The target is mannose-6-phosphate isomerase, possibly a single domain of it, and the binder is a 116-residue nanobody.

Target sequence: MLIRDLKTATYFETTDGTFICELLHPHREEKDIKINFSIAHAILGPEESSHPHRIKSAGEIYFILEGKGLMHIDNQQALLEPGQLVYIPPGSMQFIKNVSAGELKFLCMVSPPWRKEDDEICLE

Starting nanobody: QLQLVESGGGLVQAGGSMRLSCAASGSISRFSMGWHRQAPGKQRELVAAIGSRAFHFDDSVKGRFTISRDNTKNTVYLQMNSLKVEDTAVYYCARQEGGGYPDPYWGQGTQVTVSS

The two are predicted to dock like this:
């Protein structure tokens, strides 16, 4: 049985400025995992925003767990609340701003599984 | 190999304060750093993490603990205030490898004991 727990997770800051822990990445497991996407948990502090970035060849989904985020995808924007999901097409410029008083917490799911080489910052 | 050495632990009364240090044998400037703790019979659990400018705290320590880094000294600090008996644990420093790699480098740990 494969179980991952946020309490024991190690977090690191990504290139887009978000704190992330990886919950599942099928290419980094000892067992053969028949899932074709990765799952991470992401945190933004109050008034913080991820840096504009894109994932060149993978689609991404955010699912909001806590807080409120102003999502930007290319030239569109929407307010996201807990229980809401957004789809981000491959190659789209994306960033999300925490507009809540506390932390913004959300799941990131990337299919095919996330790769560092596929993730690029849209600013210098 | 990178070595992380924690120091500053010991015995303290509940309500007291303590500052932990983690000295790295190599550069930490491009890495996220963290503190974890392991109480007897429990798994090693996150306490705090710090990146280049951002930081995160577990809910159990938010408002009582602060984390800082000095990249010129390759050192990370954990300031622990308003300590509770539940904070008793071995505290471990970690350097997280960037890019989603799973395992950080870990220090040897320093014991913190909070007495009532």
């Amino acid at each position: 049985m494969l179980i991952r727990d946020l309490k024991t997770a190690t977090y690191f800051e990504t290139t887009d400025g978000t704190f992330i822990c990886e919950l599942l990445h099928p290419h980094r497991e000892e067992k053969d995992i028949k899932i074709n996407f990765s799952i991470a948990h992401a945190i933004l502090g109050p008034e913080e925003s991820s840096h504009p970035h894109r994932i060149k060849s993978a689609g991404e989904i955010y699912f909001i767990l806590e807080g409120k985020g102003l999502m930007h995808i290319d030239n569109q924007q929407a307010l996201l609340e807990p229980g809401q999901l957004v789809y981000i097409p491959p190659g789209s410029m994306q960033f999300i701003k925490n507009v809540s008083a506390g932390e913004l917490k959300f799941l990131c799911m990337v299919s095919p599984p996330w790769r560092k080489e596929d993730d690029e910052i849209c600013l210098e | 190999q990178l070595q992380l050495v924690e120091s500053g632990g010991g015995l303290v009364q509940a309500g007291g304060s303590m500052r932990l240090s983690c000295a790295a044998s190599g550069s930490i400037s491009r890495f996220s750093m963290g503190w974890h703790r392991q109480a007897p019979g429990k798994q090693r659990e996150l306490v705090a993490a710090i990146g280049s400018r951002a930081f995160h705290f577990d809910d159990s320590v938010k408002g009582r603990f602060t984390i800082s880094r000095d990249n010129t000294k390759n050192t990370v600090y954990l300031q622990m205030n308003s300590l509770k008996v539940e904070d008793t644990a071995v505290y471990y420093c970690a350097r997280q490898e960037g890019g989603g790699y799973p395992d950080p480098y870990w220090g040897q740990g320093t014991q913190v004991t909070v007495s009532s």

Numbering is sequential along each chain and follows no antibody scheme. The site centres on a target strand carrying Phe12 and Glu13, with Phe19 and Ile43 nearby. At the start, the nanobody's CDR1 and CDR3 loops meet Phe12, while CDR2 covers Glu13, Phe19 and Ile43. Its framework lies along the target from Lys7 to Tyr11 and also reaches target Glu103.

All complexes here are computer models, and every binding outcome is predicted from them rather than measured. Each mutant is built on, and compared with, the best design so far, called the current lead.

## Mutant 1: position 32

What happens when binder Ser32, in CDR1, is swapped to Phe?

Predicted affinity decreases sharply. Serine rests against target Phe12 and hydrogen bonds to the Glu13 backbone, whereas the mutant cannot be placed reliably. The ring is probably too large here, and it has no hydroxyl. The starting design remains the current lead.

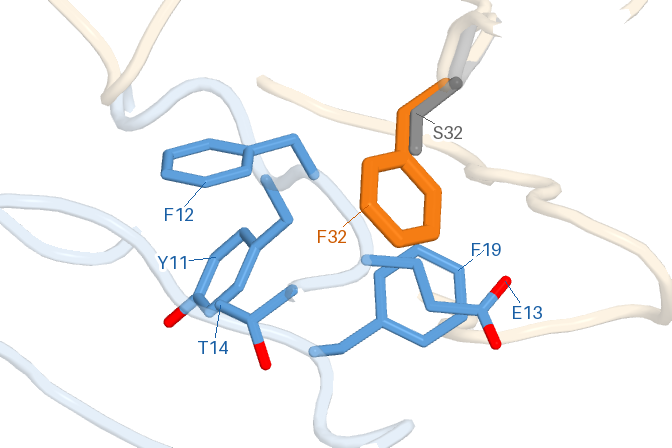
Ser32 to Phe, overlaid on the earlier pose, with the old side chain gray, the new one orange, and target residues including Phe12 and Glu13 blue. Dashes in these pictures mark polar contacts in a single prediction; a bond that most other predictions lack is treated as absent in the text.

## Mutant 2: position 55

How does Phe55 to Met, in CDR2, affect the design?

Predicted binding is essentially unchanged. Both side chains only graze target Phe19, and methionine also brushes Glu103. Elsewhere, binder Tyr101 settles against target Arg28, while binder Lys62 nears the like-charged target Lys105. The swap is not kept.

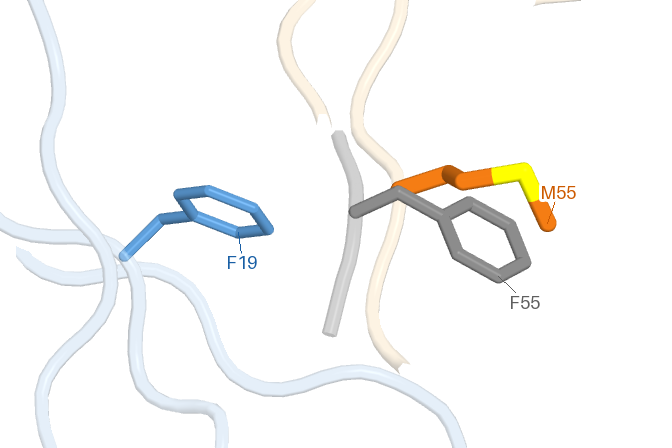
Phe55 to Met beside target Phe19.

## Mutant 3: position 50

What follows from Ile50 to Trp in CDR2?

The mutant is less likely to bind, by the model, and is dropped. Isoleucine hardly reaches target Phe19, and tryptophan yields no dependable binding arrangement. Its bulk may disturb the loop, though no contacts confirm this.

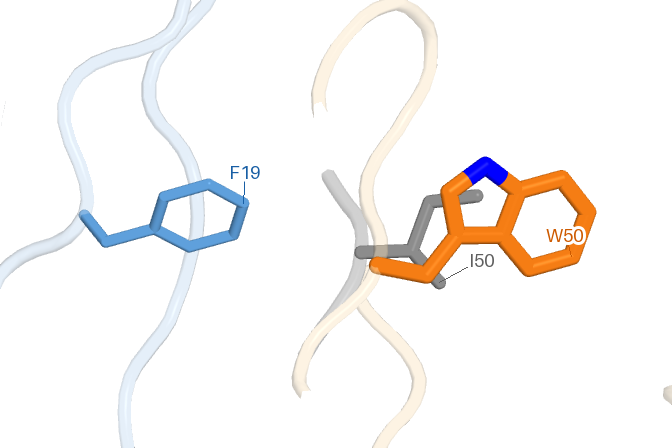
Ile50 to Trp near target Phe19.

## Mutant 4: position 99

How does Gly99 to Asp, in CDR3, fare?

Predicted affinity increases. Glycine only skims target Phe12, Trp114 and Lys116, but aspartate lies against Lys116 and forms a salt bridge with it. Binder Tyr101 also gains contact with target Arg28. A side chain able to engage this patch probably helps, and this mutant becomes the current lead.

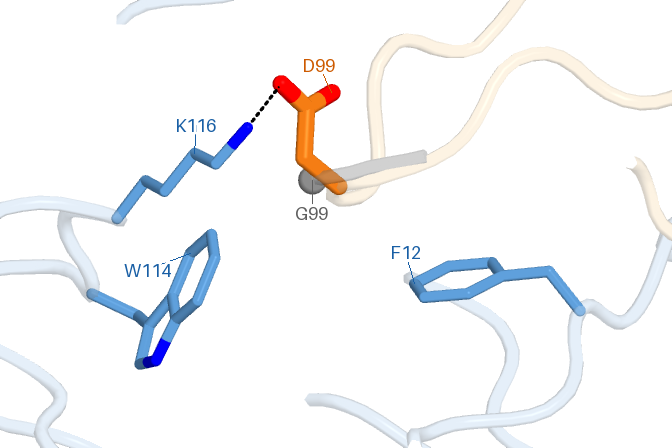
Gly99 to Asp with target Phe12, Trp114 and Lys116.

## Mutant 5: position 99

What does Asp99 to Trp do at the same spot?

Predicted binding stays about level. The bridge to target Lys116 gives way to packing against Phe12, Thr14, Ile20, Glu22 and Trp114. Binder Arg53 gains a salt bridge to target Glu48, while binder Tyr101 leaves target Arg28. Broad surface contact appears to compensate for the lost charge pair. Asp99 stays.

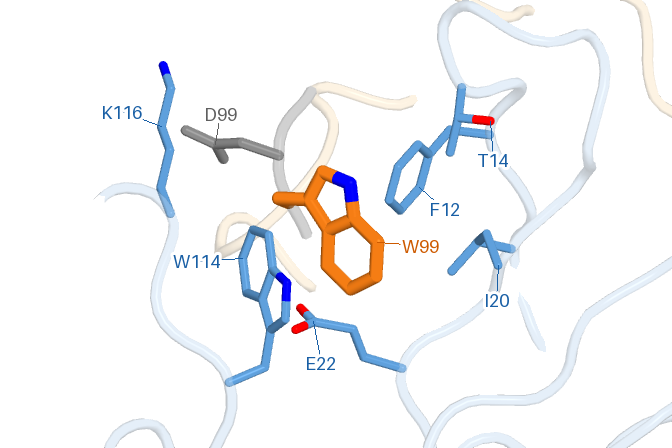
Asp99 to Trp among target Phe12, Thr14, Ile20, Glu22, Trp114 and Lys116.

## Mutant 6: positions 32, 54 and 96

What comes of one swap in each CDR: Ser32 to Thr, Ala54 to Arg and Gln96 to Val?

The result is a large predicted gain. Where alanine met only target Phe19, arginine also lies along Glu13, Gly17 and Glu48. It forms a salt bridge with Glu48 and hydrogen bonds to the Gly17 and Ser49 backbones, while its own backbone bonds to Glu13. A long, positive side chain suits this mix of acid and backbone oxygens.

Binder Thr32 keeps serine's contacts, and Val96 stays on target Phe12 while trading a hydrogen bond to Thr10 for packing. Binder Asp99 now pairs with target Arg28 and rests on Trp114, although binder His36 and Trp106 leave target Thr10. No swap can be credited alone, and all three enter the current lead.

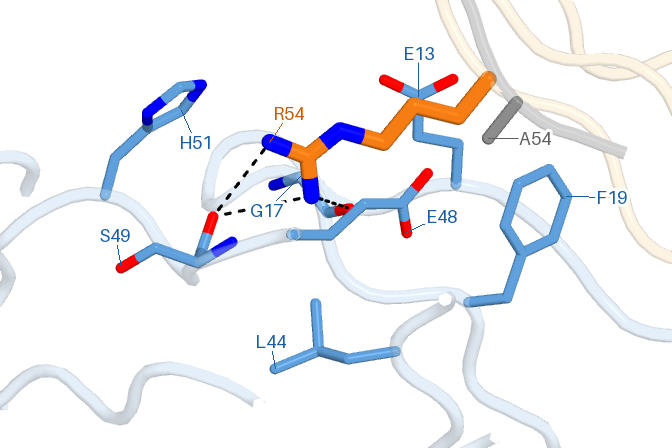
Ala54 to Arg with target Glu13, Gly17, Phe19, Glu48 and Ser49.

## Mutant 7: position 52

What is the effect of Ser52 to Lys in CDR2?

The predicted effect is neutral. Either residue bonds to target Glu13 through its own backbone, which may explain why the side chain makes little difference. Ser52 is retained.

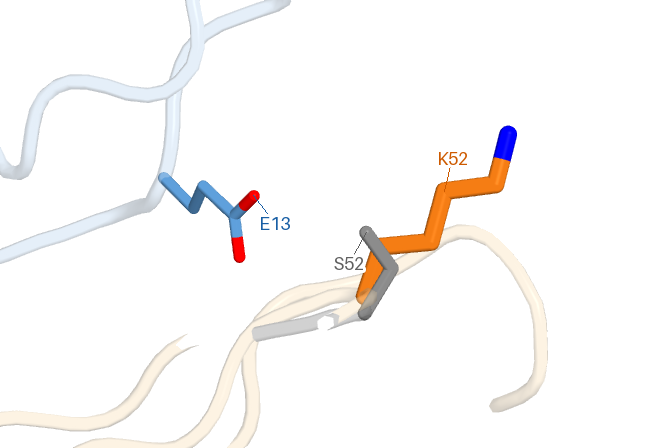
Ser52 to Lys beside target Glu13.

## Mutant 8: position 32

How does the model respond to Thr32 to Asn in CDR1?

Predicted binding is greatly reduced. Asparagine preserves both the contact with target Phe12 and the bond to the Glu13 backbone, and even adds packing on Glu13, so the contacts do not explain the loss. Threonine's compact shape may simply fit better, and it stays.

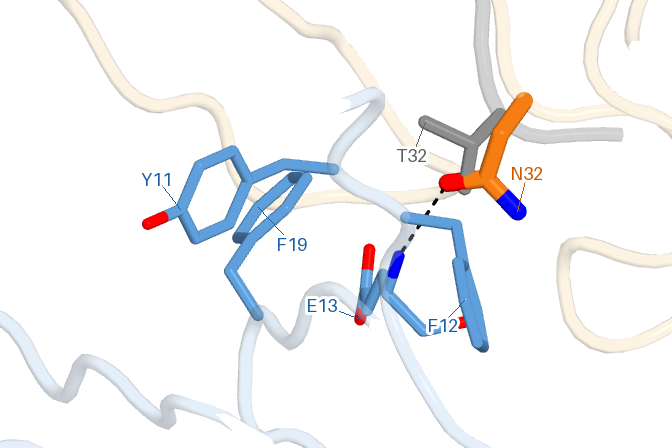
Thr32 to Asn with target Tyr11, Phe12, Glu13 and Phe19.

## Mutant 9: position 55

Where does Phe55 to Arg leave the design?

Predicted affinity holds roughly steady. Arginine, like phenylalanine, makes only glancing contact with target Phe19, suggesting that this CDR2 side chain contributes little to the interface. The current lead stands.

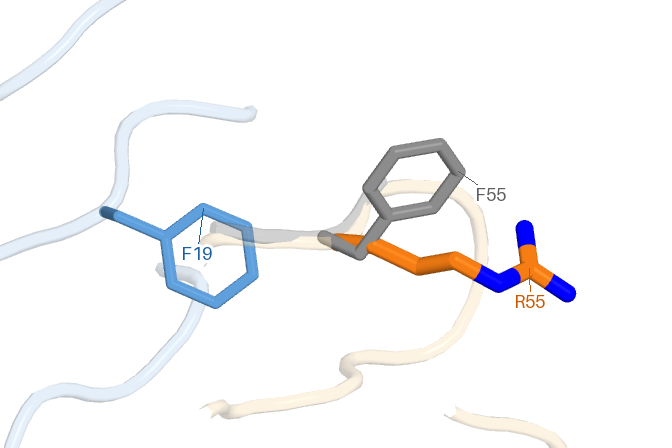
Phe55 to Arg near target Phe19.

## Mutant 10: position 53

What results from Arg53 to Lys in CDR2?

The mutant is about as likely to bind, by the model. Lysine keeps the positive charge but loses the backbone hydrogen bond to target Glu13. Binder Ser52 and Arg54 still hold that glutamate, perhaps cushioning the change. The swap is set aside.

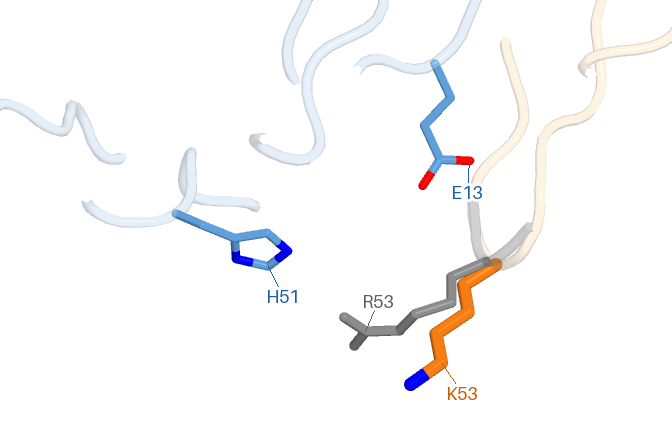
Arg53 to Lys with target Glu13 and His51.

## Mutant 11: positions 32 and 99

How do Thr32 to Lys and Asp99 to Trp fare together?

They bring a large predicted loss and are discarded. Threonine engaged target Phe12 and Glu13, and aspartate engaged Arg28 and Trp114, but the mutant finds no convincing placement. Since Trp99 was tolerated in an earlier lead, the long lysine is the likelier cause.

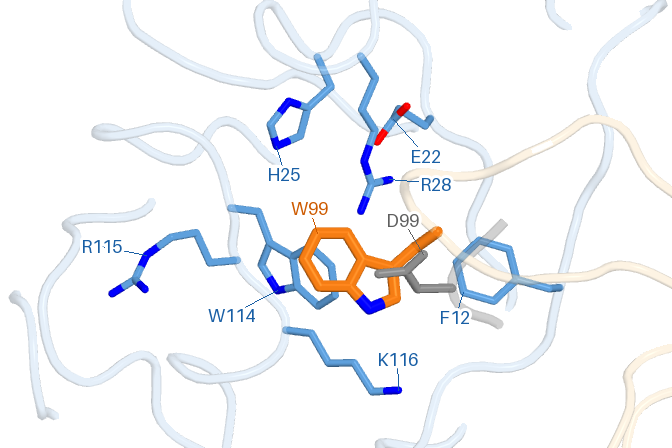
Asp99 to Trp, overlaid on the earlier pose, near target Phe12, Arg28, Trp114 and Lys116.

## Mutant 12: positions 98 and 101

What do Gly98 to Pro and Tyr101 to Arg do in CDR3?

Predicted binding is practically unchanged. Proline gives up glycine's faint touch on target Phe12. Arginine lies against target Arg28 as tyrosine did, bonds to its backbone, and forms salt bridges with Glu22 and Glu29. It also approaches the positive target Arg4, which may offset those attractions. Neither swap is kept.

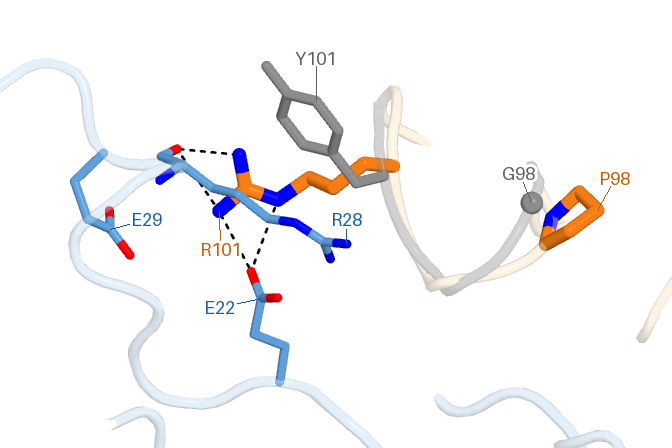
Tyr101 to Arg and Gly98 to Pro with target Glu22, Arg28 and Glu29.

## Mutant 13: positions 51 and 52

What happens with Gly51 to Ser plus Ser52 to Arg in CDR2?

The predicted effect is negative. Ser51 adds a hydrogen bond to target Glu13 and presses on Glu13 and Phe19, which glycine only brushed. However, binder positions 52, 53 and 54 all lose their backbone bonds to Glu13. Because lysine was tolerated at 52, a side chain at 51 may be what distorts the loop. Both swaps are dropped.

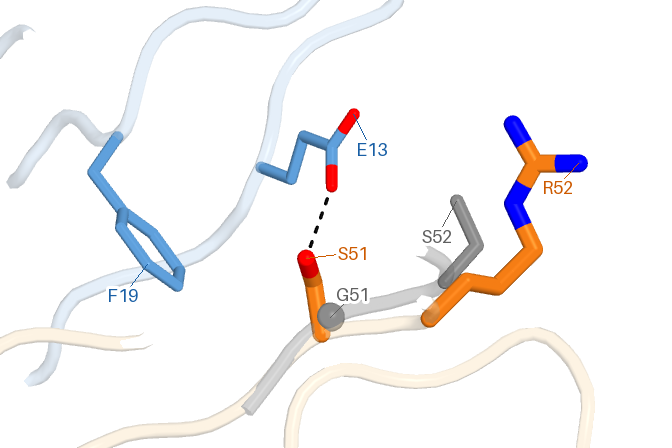
Gly51 to Ser and Ser52 to Arg beside target Glu13 and Phe19.

## Mutant 14: positions 54 and 101

How does the pair Arg54 to Phe and Tyr101 to Gly perform?

Predicted affinity decreases, so the current lead stands. Phenylalanine covers target Phe19, Ile43, Leu44, Gly45 and Glu48 but makes none of arginine's polar bonds. Binder Arg53 takes over the links to target Gly17 and Glu48, losing its backbone bond to Glu13. Glycine forfeits the contact with target Arg28, and binder Lys62 parts from target Glu103. Either swap could contribute.

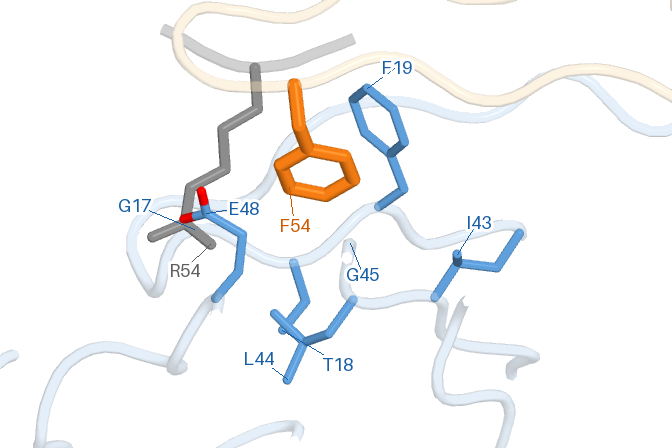
Arg54 to Phe among target Gly17, Phe19, Ile43, Leu44, Gly45 and Glu48.

## Mutant 15: positions 53 and 55

What is the outcome of Arg53 to Glu with Phe55 to Ile?

Predicted binding is improved, and both swaps join the current lead. Glu53 keeps the backbone bond to target Glu13 and adds a hydrogen bond to His51, despite sitting near Glu13's negative charge. Binder Arg54 loses its packing on that glutamate. Isoleucine merely grazes target Phe19, as phenylalanine did. The His51 bond is a plausible source of the gain, but neither swap is tested alone.

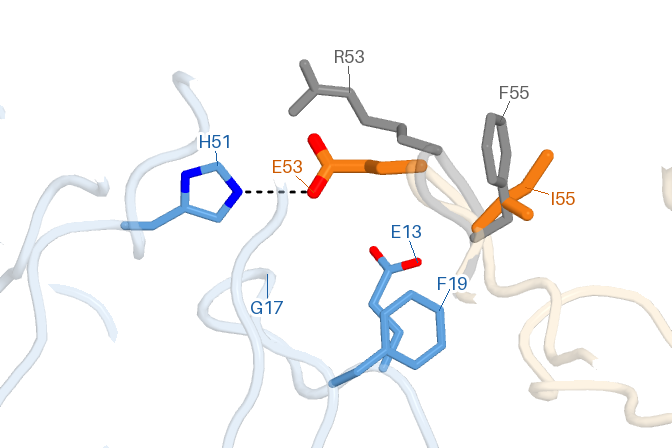
Arg53 to Glu and Phe55 to Ile with target Glu13, Gly17, Phe19 and His51.

## Mutant 16: positions 51 and 100

What follows from Gly51 to Asp in CDR2 and Gly100 to Leu in CDR3?

By the model, this mutant is far less likely to bind, and it is rejected. Gly51 lightly touched target Glu13 and Phe19, and binder Gly100 skimmed target Phe12. With both replaced, no reliable complex emerges. Aspartate may repel Glu13, and either side chain could crowd the interface or strain its loop.

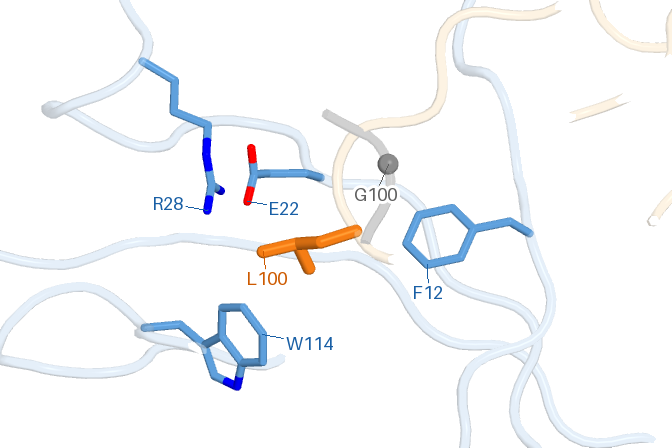
Gly100 to Leu near target Phe12, Glu22, Arg28 and Trp114.

## Mutant 17: positions 31, 96 and 101

How do Phe31 to Tyr, Val96 to Ile and Tyr101 to Asp combine?

They give a predicted loss and are not carried forward. Position 31, in CDR1, has no lasting target contact either way. Isoleucine keeps target Phe12 but loses Thr10, which binder His36 and Trp106 regain. Asp101 lacks tyrosine's contact with target Arg28, and binder Asp99 loses its bridge to that arginine while touching target Lys116. Releasing Arg28 may account for the decline.

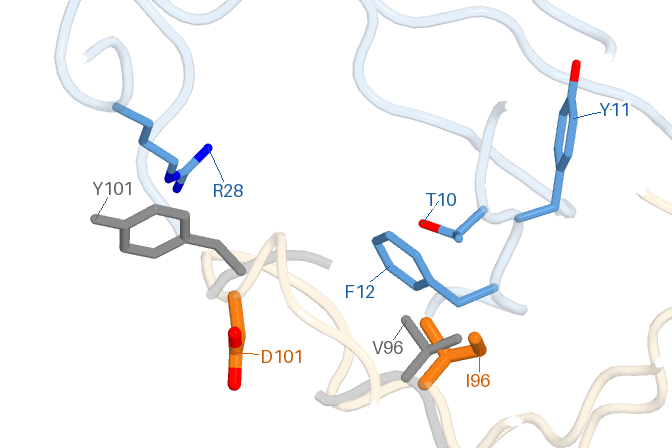
Val96 to Ile and Tyr101 to Asp with target Thr10, Tyr11, Phe12 and Arg28.

## Mutant 18: position 54

What does Arg54 to Phe do by itself?

Predicted affinity decreases steeply, and Arg54 stays. Arginine tied together target Glu13, Gly17, Phe19, Glu48 and Ser49, and without it the model cannot settle on a placement. In mutant 14, binder Arg53 could stand in at Gly17 and Glu48. Glu53 lacks that positive charge, which may explain the heavier loss.

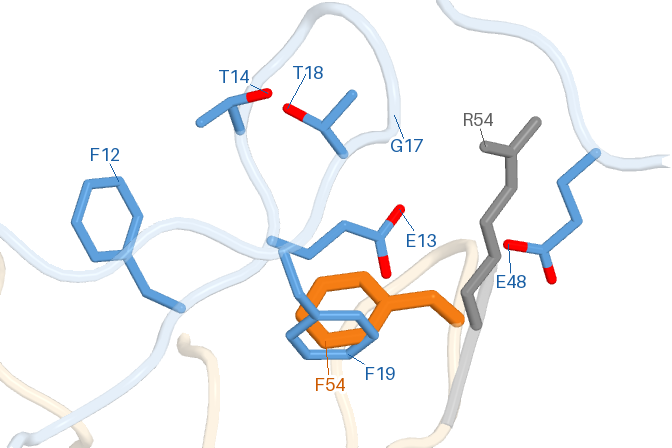
Arg54 to Phe, overlaid on the earlier pose, near target Glu13, Gly17, Phe19 and Glu48.

## The resulting design

Mutant 15 is the best overall, with predicted binding greatly improved over the start. It carries Ser32 to Thr, Arg53 to Glu, Ala54 to Arg, Phe55 to Ile, Gln96 to Val and Gly99 to Asp, and its interface is modelled with confidence.

Final nanobody: QLQLVESGGGLVQAGGSMRLSCAASGSISRFTMGWHRQAPGKQRELVAAIGSERIHFDDSVKGRFTISRDNTKNTVYLQMNSLKVEDTAVYYCARVEGDGYPDPYWGQGTQVTVSS

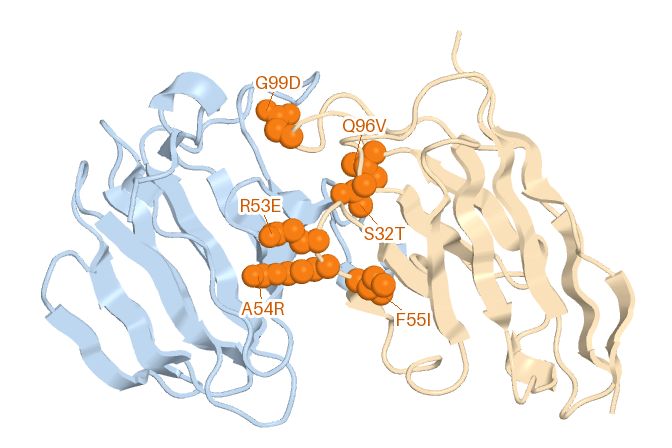
The final complex, with the target pale blue, the binder pale orange and side chains that differ from the start as orange spheres.

## What this target wants

The predictions favor a CDR2 whose backbone at positions 52 to 54 holds target Glu13, with arginine at 54 reaching target Gly17, Phe19, Glu48 and Ser49. Glutamate at binder position 53, facing target His51, is favored alongside isoleucine at the otherwise permissive position 55. Position 32 suits a small hydroxyl side chain against target Phe12 and Glu13.

In CDR3, the favored design places Val96 on target Thr10 and Phe12, and both Asp99 and Tyr101 on target Arg28. Tryptophan at 99 and arginine at 101 were each tolerated in one setting. The binder's Leu46, His56 and Lys62, never varied, add contacts with target Lys7, Ile43 and Glu103, respectively.

The predictions argue against larger side chains at binder position 32, tryptophan at 50 and phenylalanine at 54. Less certainly, because the swaps came in combination, they also disfavor replacing Gly51 or Gly100 and giving up position 101's contact with target Arg28.